# Designing a minibinder against a putative pyridoxamine 5'-phosphate oxidase domain

The target is a pyridoxamine 5'-phosphate oxidase putative domain-containing protein from a Gammaproteobacteria bacterium.

Target sequence: MSSHDPVNDLLQRIELFLNKHHTISIATMAKQELWSASVFYVSDKELNIYFISFDQSKHIQGISQNRRVSATINQDVSDWMQIKGLQLQGSVNKLPEHKREAVLNVYRQKFSSIHRLLELPETEDEKKIAEQFRSISVFRFKLDWIRLLDNSLGFGSKEEIELKNQTWLIKE

Starting binder: SVREELDQILDEFEEELQAAADSSPSELARLFLRYTSRLDGFDPKYKEEVDEVKADLFQAFLTVLERRESS

Here is the predicted structure of the unmutated complex.
Amino acid sequence: MSSHDPVNDLLQRIELFLNKHHTISIATMAKQELWSASVFYVSDKELNIYFISFDQSKHIQGISQNRRVSATINQDVSDWMQIKGLQLQGSVNKLPEHKREAVLNVYRQKFSSIHRLLELPETEDEKKIAEQFRSISVFRFKLDWIRLLDNSLGFGSKEEIELKNQTWLIKE
Amino acid sequence: SVREELDQILDEFEEELQAAADSSPSELARLFLRYTSRLDGFDPKYKEEVDEVKADLFQAFLTVLERRESS
């Protein structure tokens, strides 16, 4: 039996987890102030994470001063044997205008209620909200360290991987 | 203080939003706009603080809209 690539297997399991979940909790640290915020996200096959926010939000103000963030994406369970989640580190940057639409298309497909409100408003109130959204920014969280915790593989089972020179390597 | 007033407005919005979570999207939109109108009444010198609270109101609003998607 030929062996599989353990790096590629882990990356595929991380990608699967990202595709199944919707909310990322981001922790920022700027000028000795800790902050955290939860936002909806989409991801790509390179494990980049994208989210929308207004530039004025407190987590974006923190990111503008210090682009390094940590984050978690957790399965919401009450059974400790079902605990599964990601711990993430990396840097957040605002996407330039010409890259926004491709990400927003993925966002609209994943979050159809938000798409309906922003692109197909029916009432005058909804139209006012959609107009406020025209200035919303898209941000990319580029990961360089990931830990997968999965208690279904054994209590405390965790696997770490880090990005070095554009190559993911399992960290011991 | 202005910070206390803004915190109170956000708390009030979150409570009303949870109570109205099953309402139509247009009712949720009306609720959101009512609160952003209160925030627009603040002195422009507080624009940064007001904008921060508006962003928080917006994130709470999106969360309720997304929950309706899964029902």

Every structure and binding outcome described here is a computational prediction, not a measurement.

## L65I

What happens when Leu65, on the binder's third helix, becomes isoleucine?

Result: The mutant is about as likely to bind, by the model, so the starting binder remains the working design. Leu65 only grazes the target's Leu117. The mutant cannot be placed with confidence, which leaves no contacts to interpret.

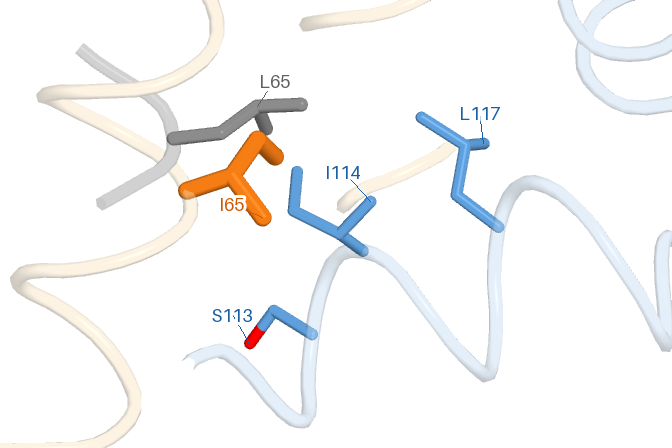
L65I near target Ser113, Ile114 and Leu117, with the old side chain gray, the new one orange and target residues blue. Throughout, dashed lines are the polar contacts of just the one model drawn; some don't hold up in repeat predictions, and the text doesn't count them.

## P25I, Q59D, E66A and S70V

How does the binder fare with P25I on helix 2 and Q59D, E66A and S70V on helix 3?

Result: The model finds binding more likely, and this becomes the working design. Pro25 and Ser70 have no stable contacts, whereas Ile25 rests against the target's Ser113, Arg116 and Leu117, and Val70 against its His22. Ala66 keeps the glutamate's contact with target Phe40 and Phe111 without bringing a charge to those rings. Position 59 touches only lightly before and after. Added nonpolar contact may outweigh the lost salt bridge from binder Arg30 to target Asp125, though no replacement can be credited alone.

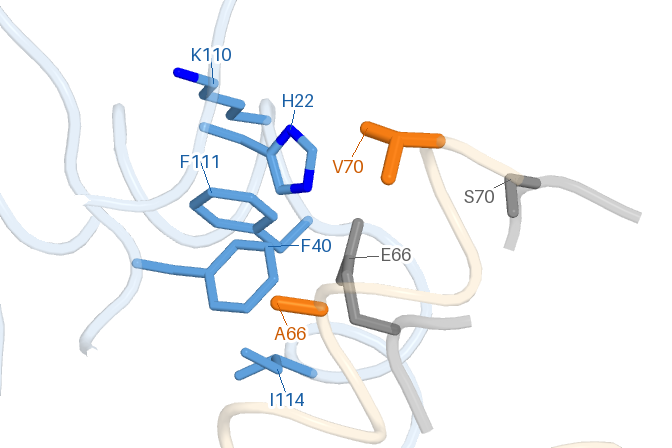
E66A and S70V with target His22, Phe40, Lys110, Phe111 and Ile114.

## F58M

What follows from exchanging the ring of binder Phe58, on helix 3, for methionine?

Result: This mutant is more likely to bind, by the model, and is carried forward. Both side chains lie against the target's Phe54, Gln132 and Phe133, and binder Phe32 now reaches Phe133 too. Flexible methionine may fit among these aromatic residues more easily than a rigid ring.

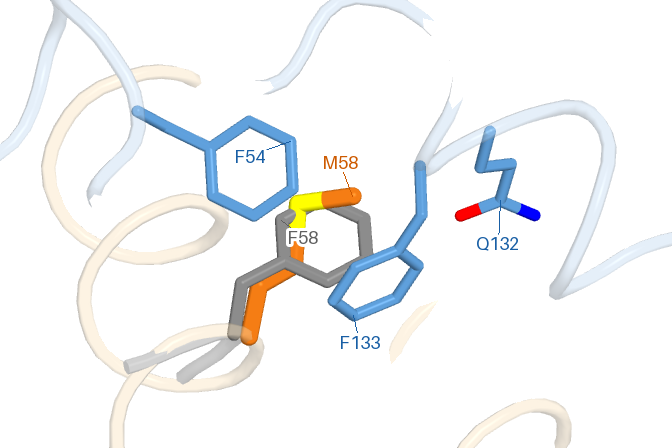
F58M with target Phe54, Gln132 and Phe133.

## T36Q and T63N

What do amides do at binder positions 36, on helix 2, and 63, on helix 3?

Result: Predicted binding becomes more likely, and both replacements stay. Thr36 has no lasting partner, but the longer Gln36 hydrogen-bonds to the target's Gln132. Asn63 preserves threonine's contact with target Phe40 and adds a hydrogen bond to the backbone of Ser38, in a strand. Either bond, or both, could explain the gain.

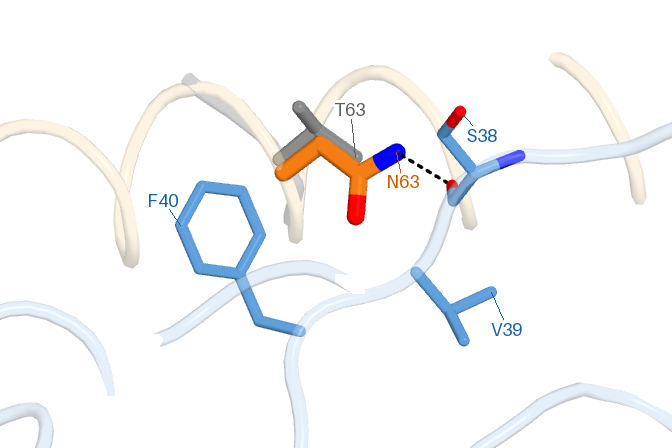
T63N with target Ser38, Val39 and Phe40.

## E52R

Does reversing the charge of binder Glu52, on helix 3, matter?

Result: By the model, the likelihood of binding is essentially unchanged, and the working design stands. Glu52 lies against the target's Lys58, and arginine puts a like charge near that lysine. The lack of a penalty suggests that charge pairing counts for little here.

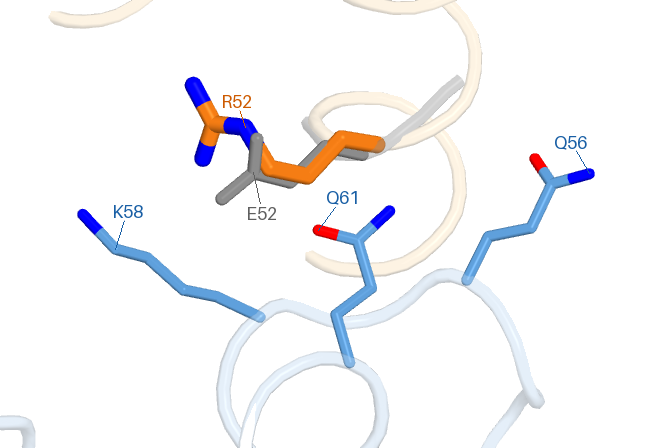
E52R with target Gln56, Lys58 and Gln61.

## A29K and R67M

How does the binder respond to lysine at 29, on helix 2, and methionine at 67, on helix 3?

Result: It is less likely to bind, by the model, and both replacements are dropped. Ala29 brushes the target's Asp125, Glu126 and Ile129. Lys29 presses against Leu117, Glu126 and Ile129 and forms a salt bridge with Glu126, but binder Ser26 loses its hydrogen bonds to that glutamate. Met67, like Arg67, contacts target Phe40. The long lysine may disturb the seating of helix 2, although its effect cannot be separated from methionine's.

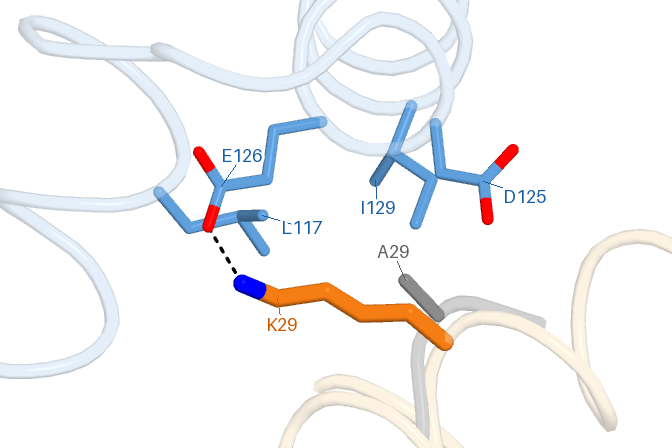
A29K with target Leu117, Asp125, Glu126 and Ile129.

## E69D

What if binder Glu69, near the end of helix 3, is shortened to aspartate?

Result: The model rates the mutant more likely to bind, making it the working design. Glu69 contacts the target's Phe111 and hydrogen-bonds to Ser112 and Ser113, including the Ser113 backbone. Asp69 keeps these interactions and also bonds to the Ser112 backbone, while binder Val70 gains contact with target Phe40 and Phe111. The shorter acid may draw this end of the helix closer.

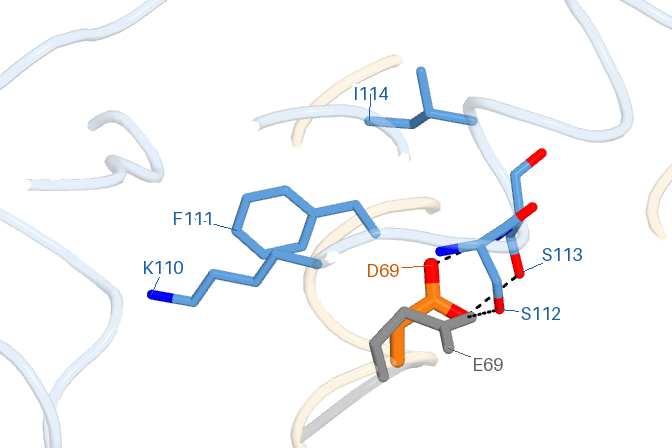
E69D with target Lys110, Phe111, Ser112, Ser113 and Ile114.

## F61E

What is the effect of an acid in place of binder Phe61, on helix 3?

Result: Binding is neither more nor less likely in the model, and the replacement is not kept. Phe61 sits against the target's Leu117 and Ile129, while Glu61 meets Phe133 instead. Binder Ala29 now settles against target Asp125 and Ile129, which may offset the loss. The ring appears dispensable.

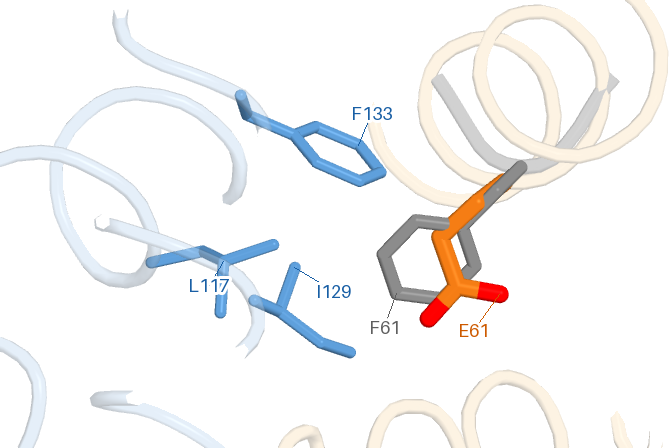
F61E with target Leu117, Ile129 and Phe133.

## R30K and F32L

What comes of lysine at 30 and leucine at 32, both on binder helix 2?

Result: The pair makes binding more likely, by the model, and joins the working design. The local contacts do not explain why: either residue at 30 skims the target's Asp125, and either at 32 meets its Ile129. A small shift may be responsible, since binder Glu52 gains a hydrogen bond to target Gln61 and binder Phe61 reaches target Phe133, although binder Ser26 loses a bond to target Glu126.

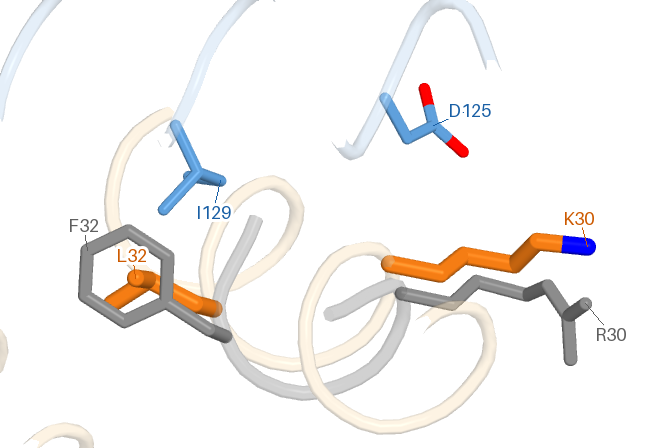
F32L and R30K with target Asp125 and Ile129.

## E52R in a new background

What does arginine at binder position 52 do in the present working design?

Result: The predicted chance of binding stays about level, so glutamate remains. Arg52 keeps the contact with the target's Lys58 but gives up the hydrogen bond to its Gln61. That bond seems to contribute little.

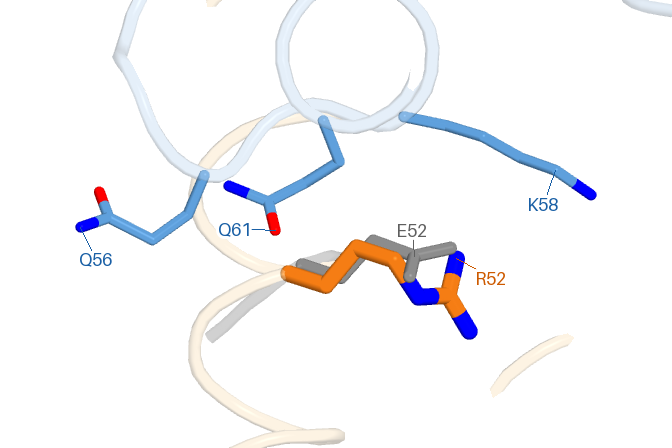
E52R with target Gln56, Lys58 and Gln61.

## E52R, L57M, F61V and L65I

How do these four replacements on binder helix 3 behave together?

Result: The mutant is more likely to bind, by the model, and all four are adopted. Arg52 lies along the target's Lys58 and Gln61, without glutamate's hydrogen bond. Neither residue at 57 holds a contact, and Ile65 matches leucine against target Ser113 and Ile114. Val61 keeps target Phe133 but releases Leu117 and Ile129.

On helix 2, binder Ser26 gains a hydrogen bond to target Thr123 and contact with Glu126, perhaps because the smaller valine lets the helices settle differently. E52R and L65I are each neutral alone in earlier backgrounds, but the source of the gain is not isolated.

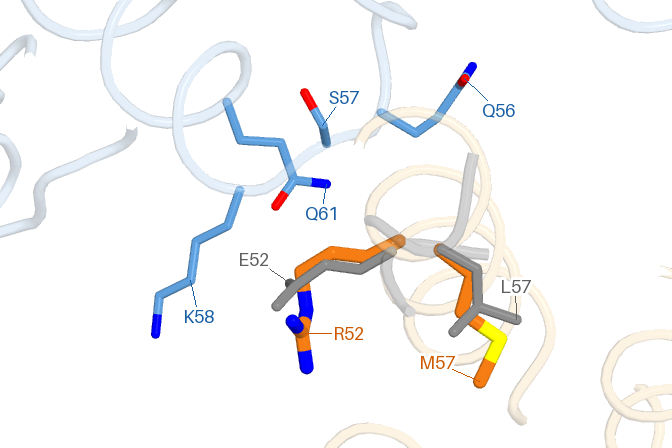
E52R and L57M with target Gln56, Ser57, Lys58 and Gln61.

## R52Y

What changes with tyrosine in place of binder Arg52?

Result: The model sees a similar likelihood of binding, and arginine stays. Tyrosine keeps contact with the target's Gln61 and trades its Lys58 for Gln56. This polar patch apparently accepts acidic, basic and aromatic partners alike.

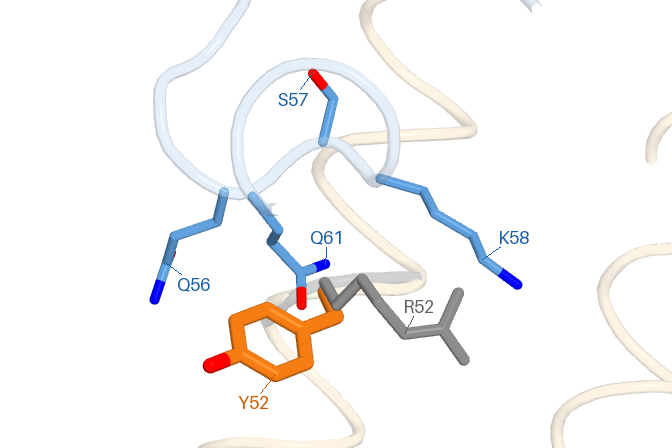
R52Y with target Gln56, Ser57, Lys58 and Gln61.

## L33A

What happens when binder Leu33, on helix 2, is trimmed to alanine?

Result: This mutant is roughly as likely to bind, by the model, and is set aside. Leucine's contacts with the target's Asp125, Lys128 and Ile129 disappear. Binder Leu62 moves from target Ile114 to Phe54 and Ile136, and binder Ile65 reaches target Leu117, so repacking may compensate.

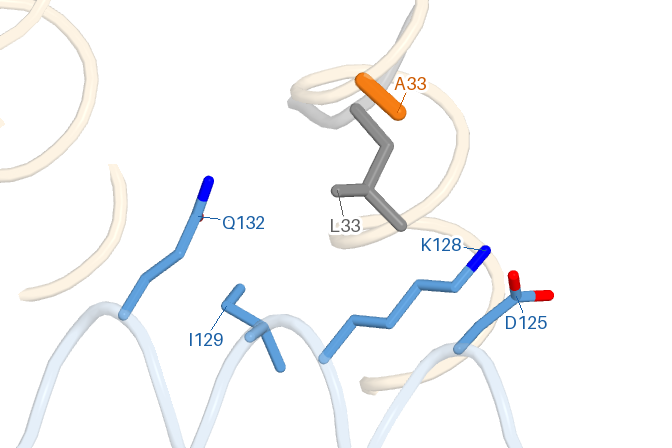
L33A with target Asp125, Lys128, Ile129 and Gln132.

## A29R, L32K, D51N and M58F

How does the binder fare with A29R and L32K on helix 2, plus D51N and M58F on helix 3?

Result: Binding is far less likely, by the model, and the working design is retained. Unlike Ala29, Arg29 forms a salt bridge with the target's Asp125, but it also approaches the like-charged Lys128 and leaves Glu126. Lys32 abandons leucine's contacts with target Ile129 and Phe133 for a hydrogen bond to Gln132. Phe58 keeps target Phe54 and Gln132 but also loses Phe133, while position 51 still only brushes target Gln56.

Binder Ser26 exchanges its bonds to target Thr123 and Glu126 for one to Asp125. Lost nonpolar packing and a displaced helix 2 are plausible causes, though the blame cannot be divided.

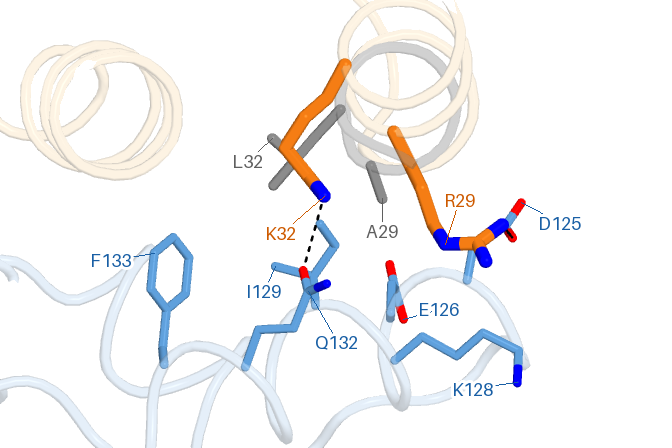
A29R and L32K with target Asp125, Glu126, Lys128, Ile129, Gln132 and Phe133.

## R3N, R52E, V61T and A66M

What is the effect of R3N on binder helix 1 together with R52E, V61T and A66M on helix 3?

Result: The modelled likelihood of binding hardly moves, and none is kept. Asn3 removes a positive charge near the target's Lys58, and Glu52 restores the hydrogen bond to its Gln61. Thr61, like valine, meets target Phe133. Met66 extends beyond alanine's partners, target Phe40 and Phe111, to Ile52, Tyr107 and Ile114. There seems to be room here, but these seemingly helpful contacts bring no net gain.

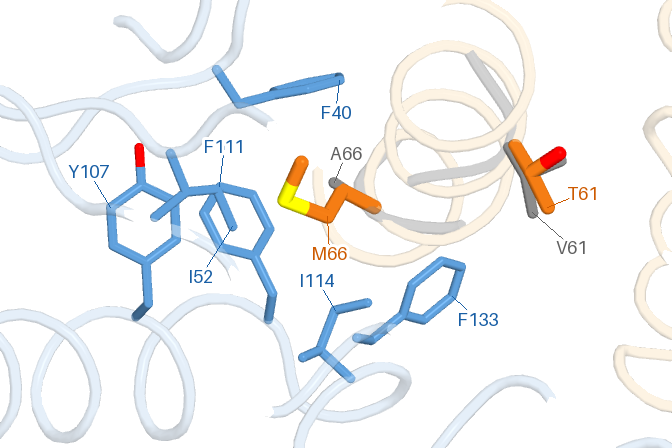
A66M and V61T with target Phe40, Ile52, Tyr107, Phe111, Ile114 and Phe133.

## D56E, V61A, I65A and D69E

What follows when two acids on binder helix 3 grow longer and two branched residues shrink?

Result: The model judges the mutant less likely to bind, and it is discarded. Ala61 loses the target's Phe133, and Ala65 only skims Ser113 and Ile114, which isoleucine meets firmly. Glu56 keeps aspartate's bond to the backbone of target Lys58 and adds contact with Ser57. Glu69 retains the hydrogen bonds to target Ser112 and Ser113 but packs less against Ser113. Thinner nonpolar packing may explain the decline, and the earlier preference for Asp69 may contribute.

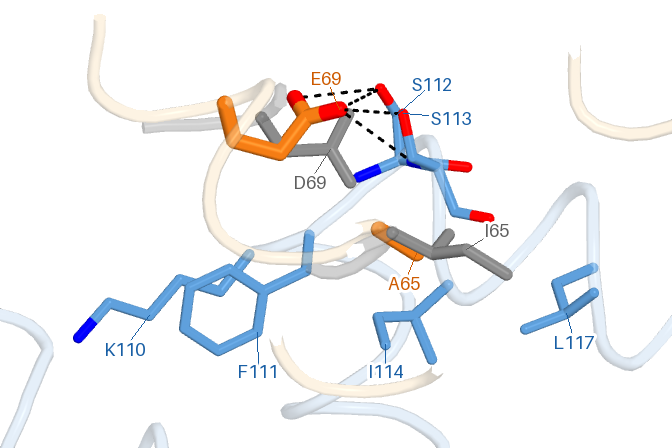
D69E and I65A with target Lys110, Phe111, Ser112, Ser113, Ile114 and Leu117.

## The resulting design

The best design is the one reached with E52R, L57M, F61V and L65I. By the model, it is far more likely to bind than the starting binder, and its interface is predicted with confidence.

Final binder: SVREELDQILDEFEEELQAAADSSISELAKLLLRYQSRLDGFDPKYKEEVDRVKADMMDAVLNVIARRDVS

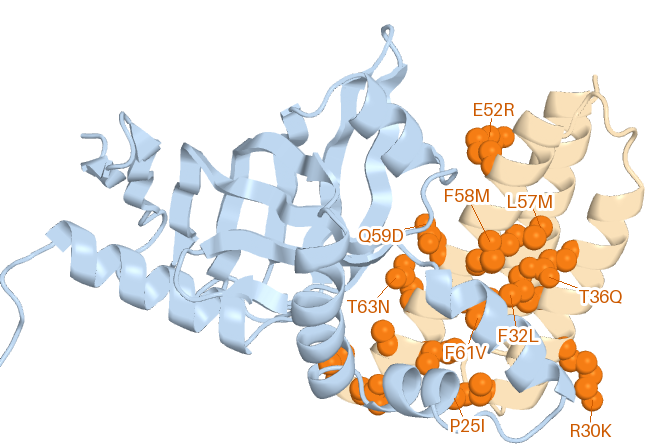
The final complex, with the target pale blue, the binder pale orange and side chains that differ from the start shown as orange spheres.

## What this target wants

The predictions favor moderately sized nonpolar side chains on binder helices 2 and 3. Binder Leu32, Met58, Val61, Leu62 and Ile65 cover the surface formed by target Phe54, Ile114, Ile129 and Phe133, with methionine preferred to phenylalanine at 58. Binder Ile25 meets target Leu117, and binder Ala66 and Val70 cover target Phe40 and Phe111.

Around this packing, the favored designs place polar groups that find hydrogen-bond partners. The clearest case is binder Asp69, preferred to glutamate at target Ser112 and Ser113. With less isolated evidence, binder Ser26 pairs with target Thr123 and Glu126, binder Gln36 with target Gln132, binder Asp59 with target Phe54's backbone and Ser57, and binder Asn63 with target Ser38's backbone.

Binder position 52 is permissive, Leu33 can be trimmed, and position 61 needs no ring. Judging from combined replacements, the predictions disfavor long basic residues at binder positions 29 and 32, even when a salt bridge forms, and shrinking both 61 and 65 to alanine.